Mutating an antibody Fv against a bacterial Pleckstrin homology domain-containing protein

The target was a Pleckstrin homology domain-containing protein from Flavobacteriales bacteria, or possibly one domain of it.

Target sequence: MPTILKYIILKNKNTPILFPREPFSHFEIAKNLGGVKSAGFCIIHFTEGKLKIKCFGDSSTLKIKSNPKEDIEIIKNFIINKY

Starting Fv, with heavy (HC) and light (LC) chains each numbered sequentially: VH: QVQLQESGPGLVKPSETLSLTCTVSGGSSSGRVLIDGWIRQPPGKGLEWIGSIYNGEVTFYNPSLKSRVTISVDTSKNQFSLKMNSMTAADTAVYYCARREERNFLGLPPPRPPLKDYWGQGTLVTVSS VL: QSALTQPPSVSGAPGQRVAISCTGSSALIGADGDVHWYQQLPRTAPKLLIYGDKSRASGVPDRFSGSQSGTSASLVITGLQPEDEADYFCQSEDDVLNVIVFGTGTKVTVL

Backbone model:
Amino acid sequence: MPTILKYIILKNKNTPILFPREPFSHFEIAKNLGGVKSAGFCIIHFTEGKLKIKCFGDSSTLKIKSNPKEDIEIIKNFIINKY
Amino acid sequence: QVQLQESGPGLVKPSETLSLTCTVSGGSSSGRVLIDGWIRQPPGKGLEWIGSIYNGEVTFYNPSLKSRVTISVDTSKNQFSLKMNSMTAADTAVYYCARREERNFLGLPPPRPPLKDYWGQGTLVTVSS
Amino acid sequence: QSALTQPPSVSGAPGQRVAISCTGSSALIGADGDVHWYQQLPRTAPKLLIYGDKSRASGVPDRFSGSQSGTSASLVITGLQPEDEADYFCQSEDDVLNVIVFGTGTKVTVL
């Protein structure tokens, strides 16, 4: 699994979708999924049992920026609630 | 066993550019996030993070230094480098390179290996006319 | 401004307990923080002692322990030994700003 992933946050229920940087563009993943509120890149890793997430950058293909403070919490809560 | 070694000039003139290289020897564990960074310490003072590069791909810098710092990677030589422009006497310090290995997320709750942290021995850089 | 503040020095006799505080913002210490501790012996590179607030790095004796509460972290050395005389730094990261921060440093003196 690549260290650096692309992500989008859907307007619908703040659903995050994470995917490999290659061969996927933000546009190709998002194009039939409804509105996107933020997009960018992330790194997800563990330090001593704590889930650590960095969100950064933007999507040139969607012309949408990341919102790291909000996006980190959305992705973290999604991962924690699924496990 | 991972070892790091700094190389570069020990003396730099004011206004010139510092170039340092860190050579990494030994293997890294697959499935880890590699954080390669530069830290400096003025004589008798504390540690200051300069910047880091994640898996040779994404770089973050100390905001106070960002305008004059570049970190780059040469994967063919297992090296990463620091370039710092416009050096002044305030930049006199021991410069360390370091690598941290952290566990990558794979969507599974596996046993977590210990965090691994490697530092070079440091190299003194003096900025003097 | 991202800062981690430590006392400049602490001291103790051999066998005693010393504690080193590290205080900062909630972004650096607390629910989103992850505090590491380094020992730096004279004229050497820093060495990781504690990672993730409380986990000991490989080879670190159990007389070193870490903890975190609120916006403060602590390194405790029990059974203080002469070789523990060194500088100690906490370190954390603001994952929103992507900034790594070292504490101001604490010199431990063994009397």

All structures and binding outcomes described here were computed rather than measured.

The first mutant was LC N98I, at a CDR-L3 asparagine that hydrogen-bonded to target K54. Predicted affinity increased, and the mutant became the current lead. Isoleucine lay against target K54 and F56, suggesting that the lysine's hydrocarbon stem and the aromatic ring offered a nonpolar surface worth more than the hydrogen bond.

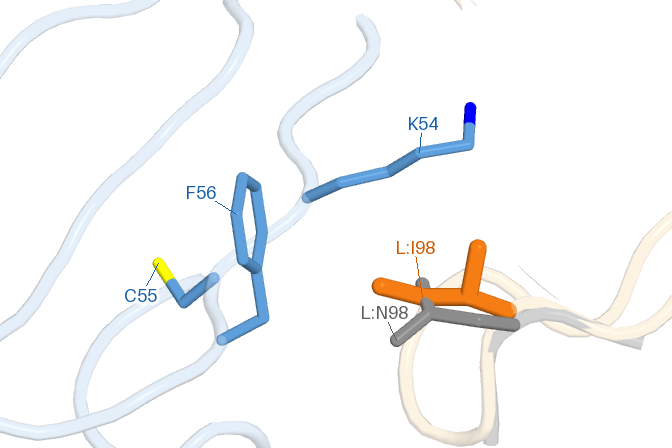
LC N98I beside target K54, C55 and F56, with the old side chain gray, the new one orange and target residues blue. Here and below, any dashes link polar atoms that lie close in one sampled model; the text follows the consensus of the predictions, so the two can differ.

HC N104D altered a CDR-H3 residue that only grazed target M1, T3 and I44 to F46. Predicted affinity was essentially unchanged, and the mutation was dropped. Aspartate remained similarly peripheral, probably too loosely engaged for its charge to matter.

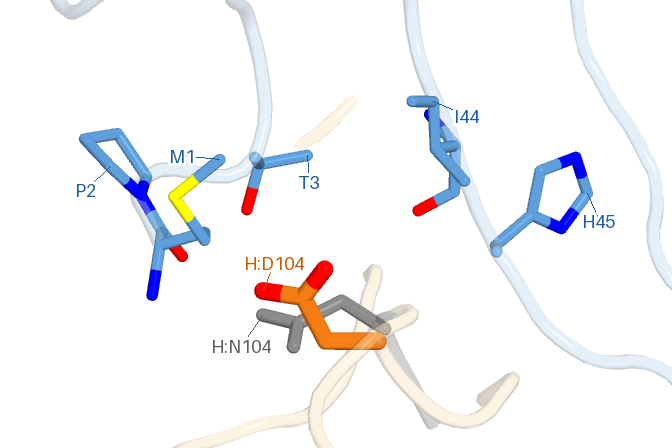
HC N104D near target M1, P2, T3, I44 and H45.

HC N55Y + HC P113D replaced a CDR-H2 asparagine hydrogen-bonded to target T3 and a CDR-H3 proline without lasting target contact. The mutant was superior by the score and became the current lead. HC Y55 covered target T3, I4 and I43, while HC D113 only brushed target E48. In CDR-H3, F105, G107 and P109 also gained contact with target Y83. Either broader nonpolar contact or a resettled loop could have been responsible.

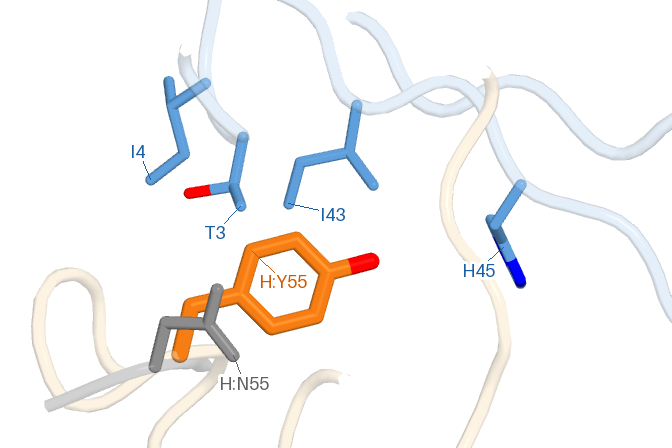
HC N55Y beside target T3, I4, I43 and H45.

HC R112P + LC Y51R changed a CDR-H3 arginine resting against target E48 and G49, and a framework tyrosine hydrogen-bonded to the same glutamate. Predicted affinity stayed level, so the current lead was retained. LC R51 formed a salt bridge with target E48, but the proline made no lasting contact, and CDR-H3 lost some of its hold on target Y83. Gains and losses may have cancelled.

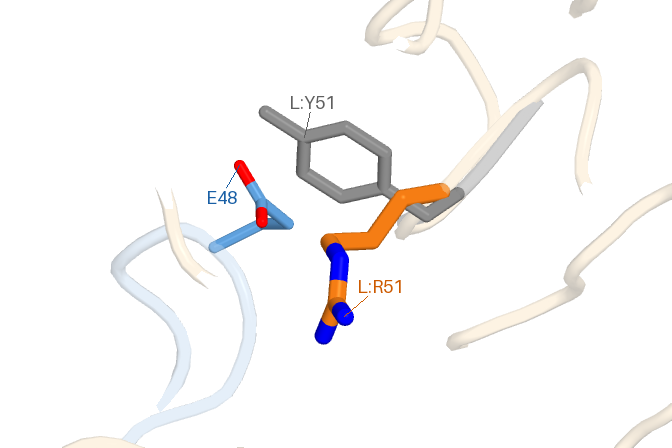
LC Y51R beside target E48.

LC D53M + LC S55E altered CDR-L2, where the aspartate formed a salt bridge with target K50 and the serine hydrogen-bonded to target E48. The mutant was comparable by the score and was set aside. Methionine scarcely reached the lysine, and the new glutamate lay near a like charge. The contacts did not explain why this cost so little.

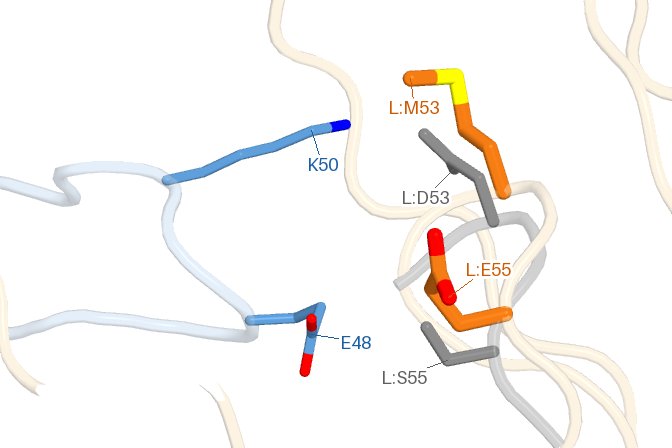
LC D53M + LC S55E beside target E48 and K50.

HC Y55R + LC D32R replaced the tyrosine covering target T3, I4 and I43, and a CDR-L1 aspartate paired with target K76 but close to target E73. Predicted affinity decreased, and both mutations were discarded. HC R55 hydrogen-bonded to target T3 but left the isoleucines, while LC R32 paired with target E73 and faced the positive K76. Lost nonpolar contact or added positive charge may have hurt, but the two were not separated.

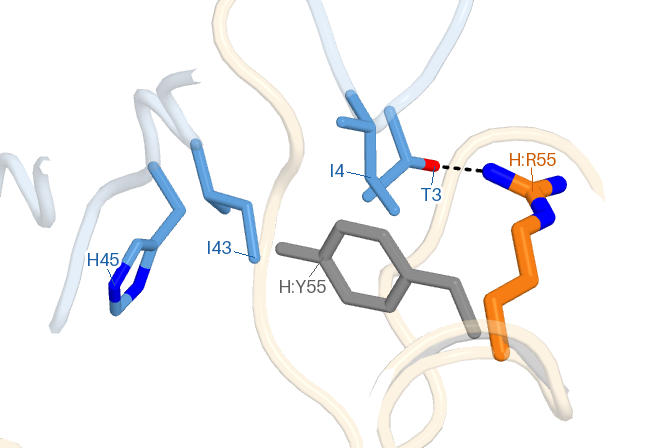
HC Y55R beside target T3, I4, I43 and H45.

LC E93R + LC D95Y removed CDR-L3 carboxylates that formed salt bridges with target K54 and, for the aspartate, target K52 as well. Predicted affinity was far lower, and the current lead stood. The mutant could not be placed reliably on the target, so its contacts were unknown. A likely cause was the exchange of an acidic patch for a positive charge and a bulky ring opposite the lysines.

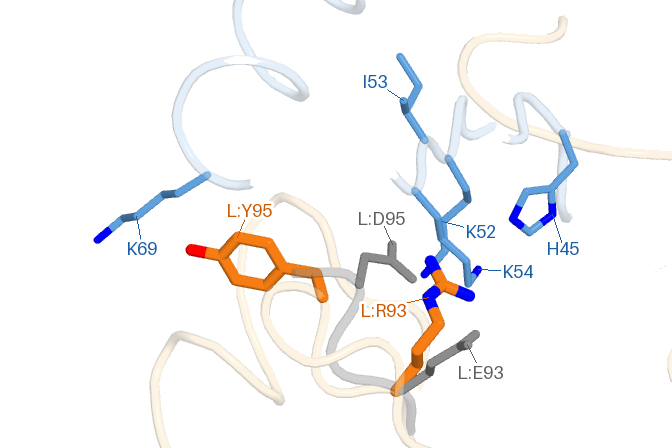
LC E93R + LC D95Y, overlaid on the earlier design's pose, with target H45, K52, I53, K54 and K69.

LC I98M revisited the isoleucine lying against target K54 and F56. It was predicted to destabilize the complex, and isoleucine was kept. Methionine retained contact with the lysine but not the ring, and CDR-H3 lost contacts with target I79 and Y83. Since asparagine had also missed target F56, reaching that ring probably underlay isoleucine's advantage.

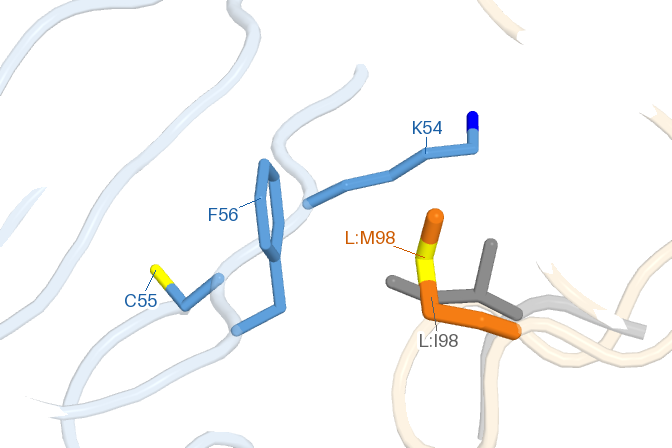
LC I98M beside target K54, C55 and F56.

HC E57D + HC R103D changed a CDR-H2 glutamate that touched target I4 and paired with target R21, and a CDR-H3 arginine whose backbone hydrogen-bonded to that of target F46. Predicted affinity hardly moved, and neither mutation was adopted. These interactions all survived, although contact with target Y83 diminished. Apparently the shorter acid still reached its partner, and the backbone bond did not require arginine.

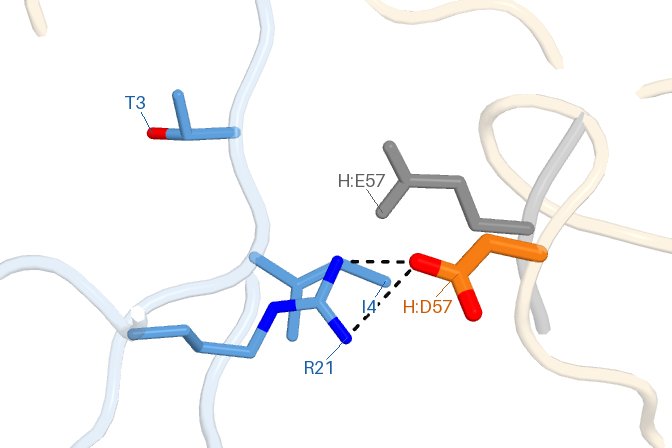
HC E57D beside target T3, I4 and R21.

LC G52E + LC D95G replaced a CDR-L2 glycine without persistent contact and the CDR-L3 aspartate bridging target K52 and K54. The mutant was inferior by the score and was discarded. LC E52 hydrogen-bonded to target T47 and paired with target K52, whereas LC G95 only skimmed target K54 and I72. The new acid seemingly could not repay the loss of the old one, though it may have carried a cost of its own.

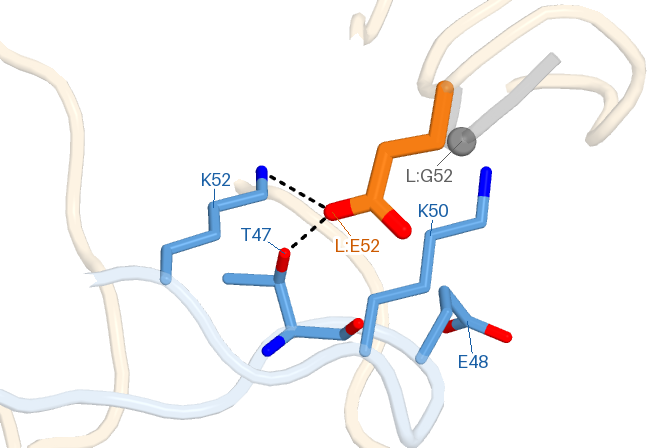
LC G52E beside target T47, E48, K50 and K52.

HC L106F enlarged a CDR-H3 leucine that leaned on target M1. Predicted affinity was about the same, and leucine stayed. Phenylalanine met the same methionine, so the larger ring appeared to add little. The loop's contacts with target Y83 vanished without evident penalty, suggesting that they were dispensable.

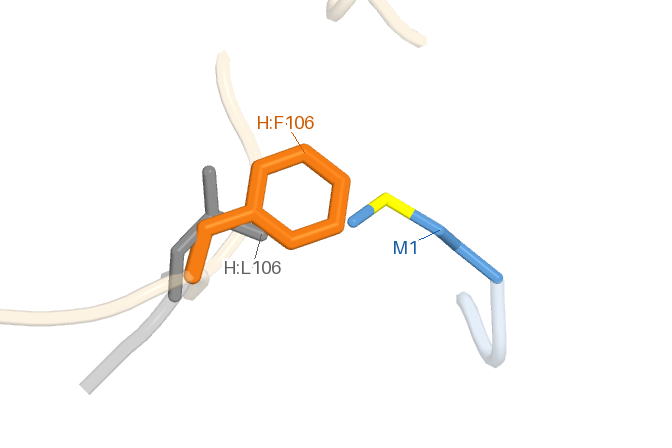
HC L106F beside target M1.

HC L106V + LC D32E shortened that leucine and lengthened the CDR-L1 aspartate near target E73 and K76. The pair was predicted neither to stabilize nor to destabilize the complex and was not kept. Valine still reached target M1, while glutamate left both charged neighbors and only grazed target K50. Losing an attraction together with a repulsion may have been an even trade.

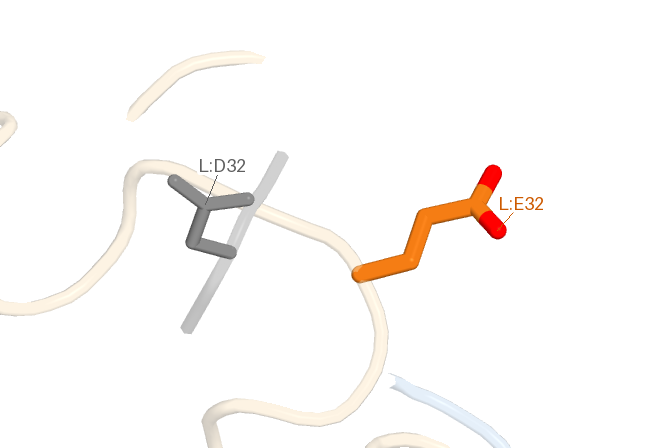
LC D32E, with the old binder overlaid on the new pose and no target residue near enough to draw.

HC F105S + LC D95K changed the CDR-H3 phenylalanine nestled among target I44, F46, I79 and Y83, along with the aspartate bridging target K52 and K54. Predicted affinity was lower, and the current lead was retained. Serine touched only target F46 and lacked phenylalanine's backbone hydrogen bond to target I44. Lysine gave up the salt bridges, and LC D53 also parted from target K50. Both the vacated hydrophobic patch and the charge reversal were plausible causes.

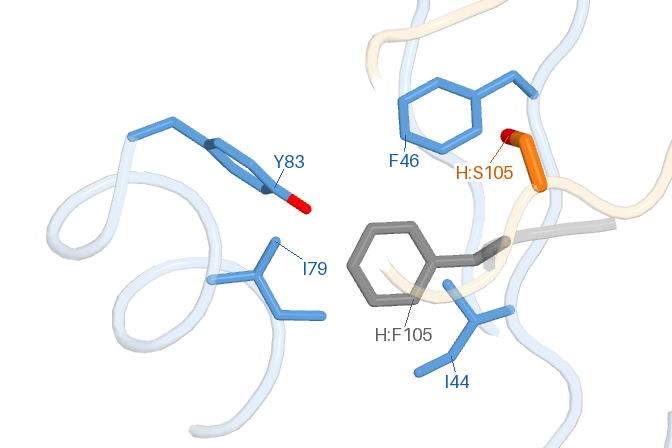
HC F105S beside target I44, F46, I79 and Y83.

HC Y55S + LC Y51R replaced the CDR-H2 tyrosine over target T3, I4 and I43 and the framework tyrosine hydrogen-bonded to target E48. The pair was predicted to stabilize the complex, and the mutant became the current lead. Serine hydrogen-bonded to target T3, and arginine formed a salt bridge with target E48. HC V33 now reached target I43, perhaps standing in for the lost ring, and HC E102 shifted its hydrogen bond from target H45 to T47. LC Y51R had brought no gain alongside HC R112P, so either that proline had masked its benefit or the serine contributed here.

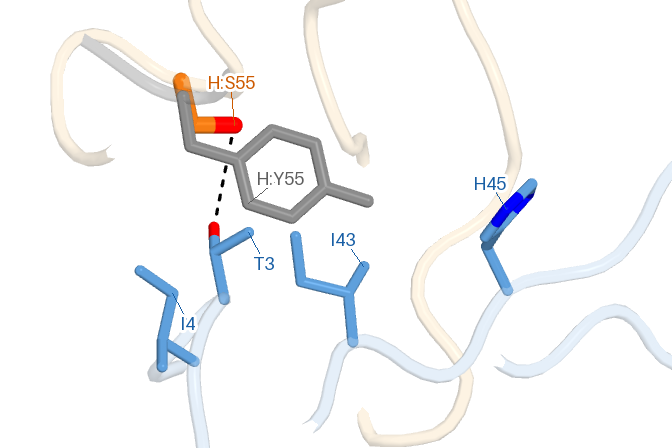
HC Y55S beside target T3, I4, I43 and H45.

HC F60I + HC F105I exchanged a CDR-H2 ring touching target F56 and the CDR-H3 ring against target I44, F46 and I79. Predicted affinity decreased sharply, and the mutant was rejected. HC I60 no longer held target F56, whereas HC I105 kept its neighbors and its backbone bond. HC V33 and HC N104 also lost contact with target I43 and P2, respectively. The lost aromatic contact at HC position 60 was the more visible explanation, but a poorer fit at 105 could not be excluded.

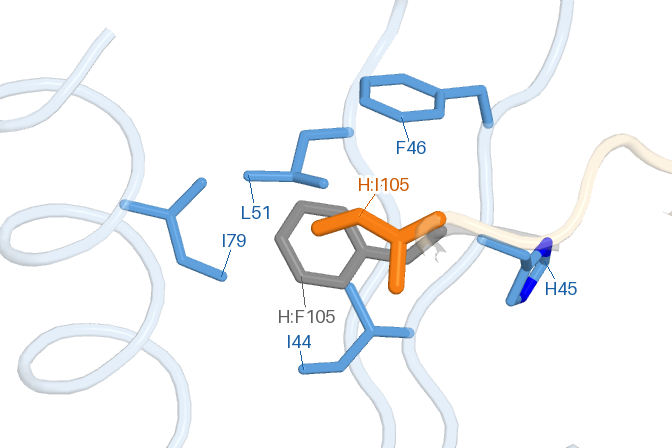
HC F105I beside target I44, H45, F46, L51 and I79.

The best design carried HC N55S + HC P113D + LC Y51R + LC N98I relative to the starting Fv. Its predicted affinity was far higher, and its interface was modelled with confidence.

Final Fv: VH: QVQLQESGPGLVKPSETLSLTCTVSGGSSSGRVLIDGWIRQPPGKGLEWIGSIYSGEVTFYNPSLKSRVTISVDTSKNQFSLKMNSMTAADTAVYYCARREERNFLGLPPPRDPLKDYWGQGTLVTVSS VL: QSALTQPPSVSGAPGQRVAISCTGSSALIGADGDVHWYQQLPRTAPKLLIRGDKSRASGVPDRFSGSQSGTSASLVITGLQPEDEADYFCQSEDDVLIVIVFGTGTKVTVL

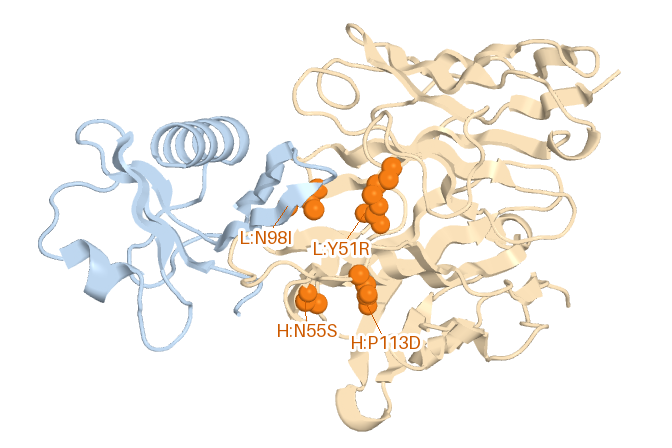
The final complex, with the target pale blue, the binder pale orange and side chains that differ from the start as orange spheres.

Overall, the predictions favored a binder that met target K52 and K54 with acids, LC E93 and D95, and flanked target F56 with nonpolar groups, LC I98 and HC F60. They also favored CDR-H3 backbone pairing with target I44 and F46, with phenylalanine at HC 105 against the adjoining hydrophobic patch. A serine at HC 55 by target T3 and an arginine at LC 51 by target E48 were favored as a pair. Of these preferences, only isoleucine at LC 98 was isolated by single mutations, and the role of HC D113 remained unclear.

HC positions 57, 103, 104 and 106 and LC positions 53 and 55 tolerated the substitutions tried. The changes to avoid, by these predictions, were methionine at LC 98, arginines together at HC 55 and LC 32, and combinations that removed the CDR-L3 acids or the rings of HC F60 and F105.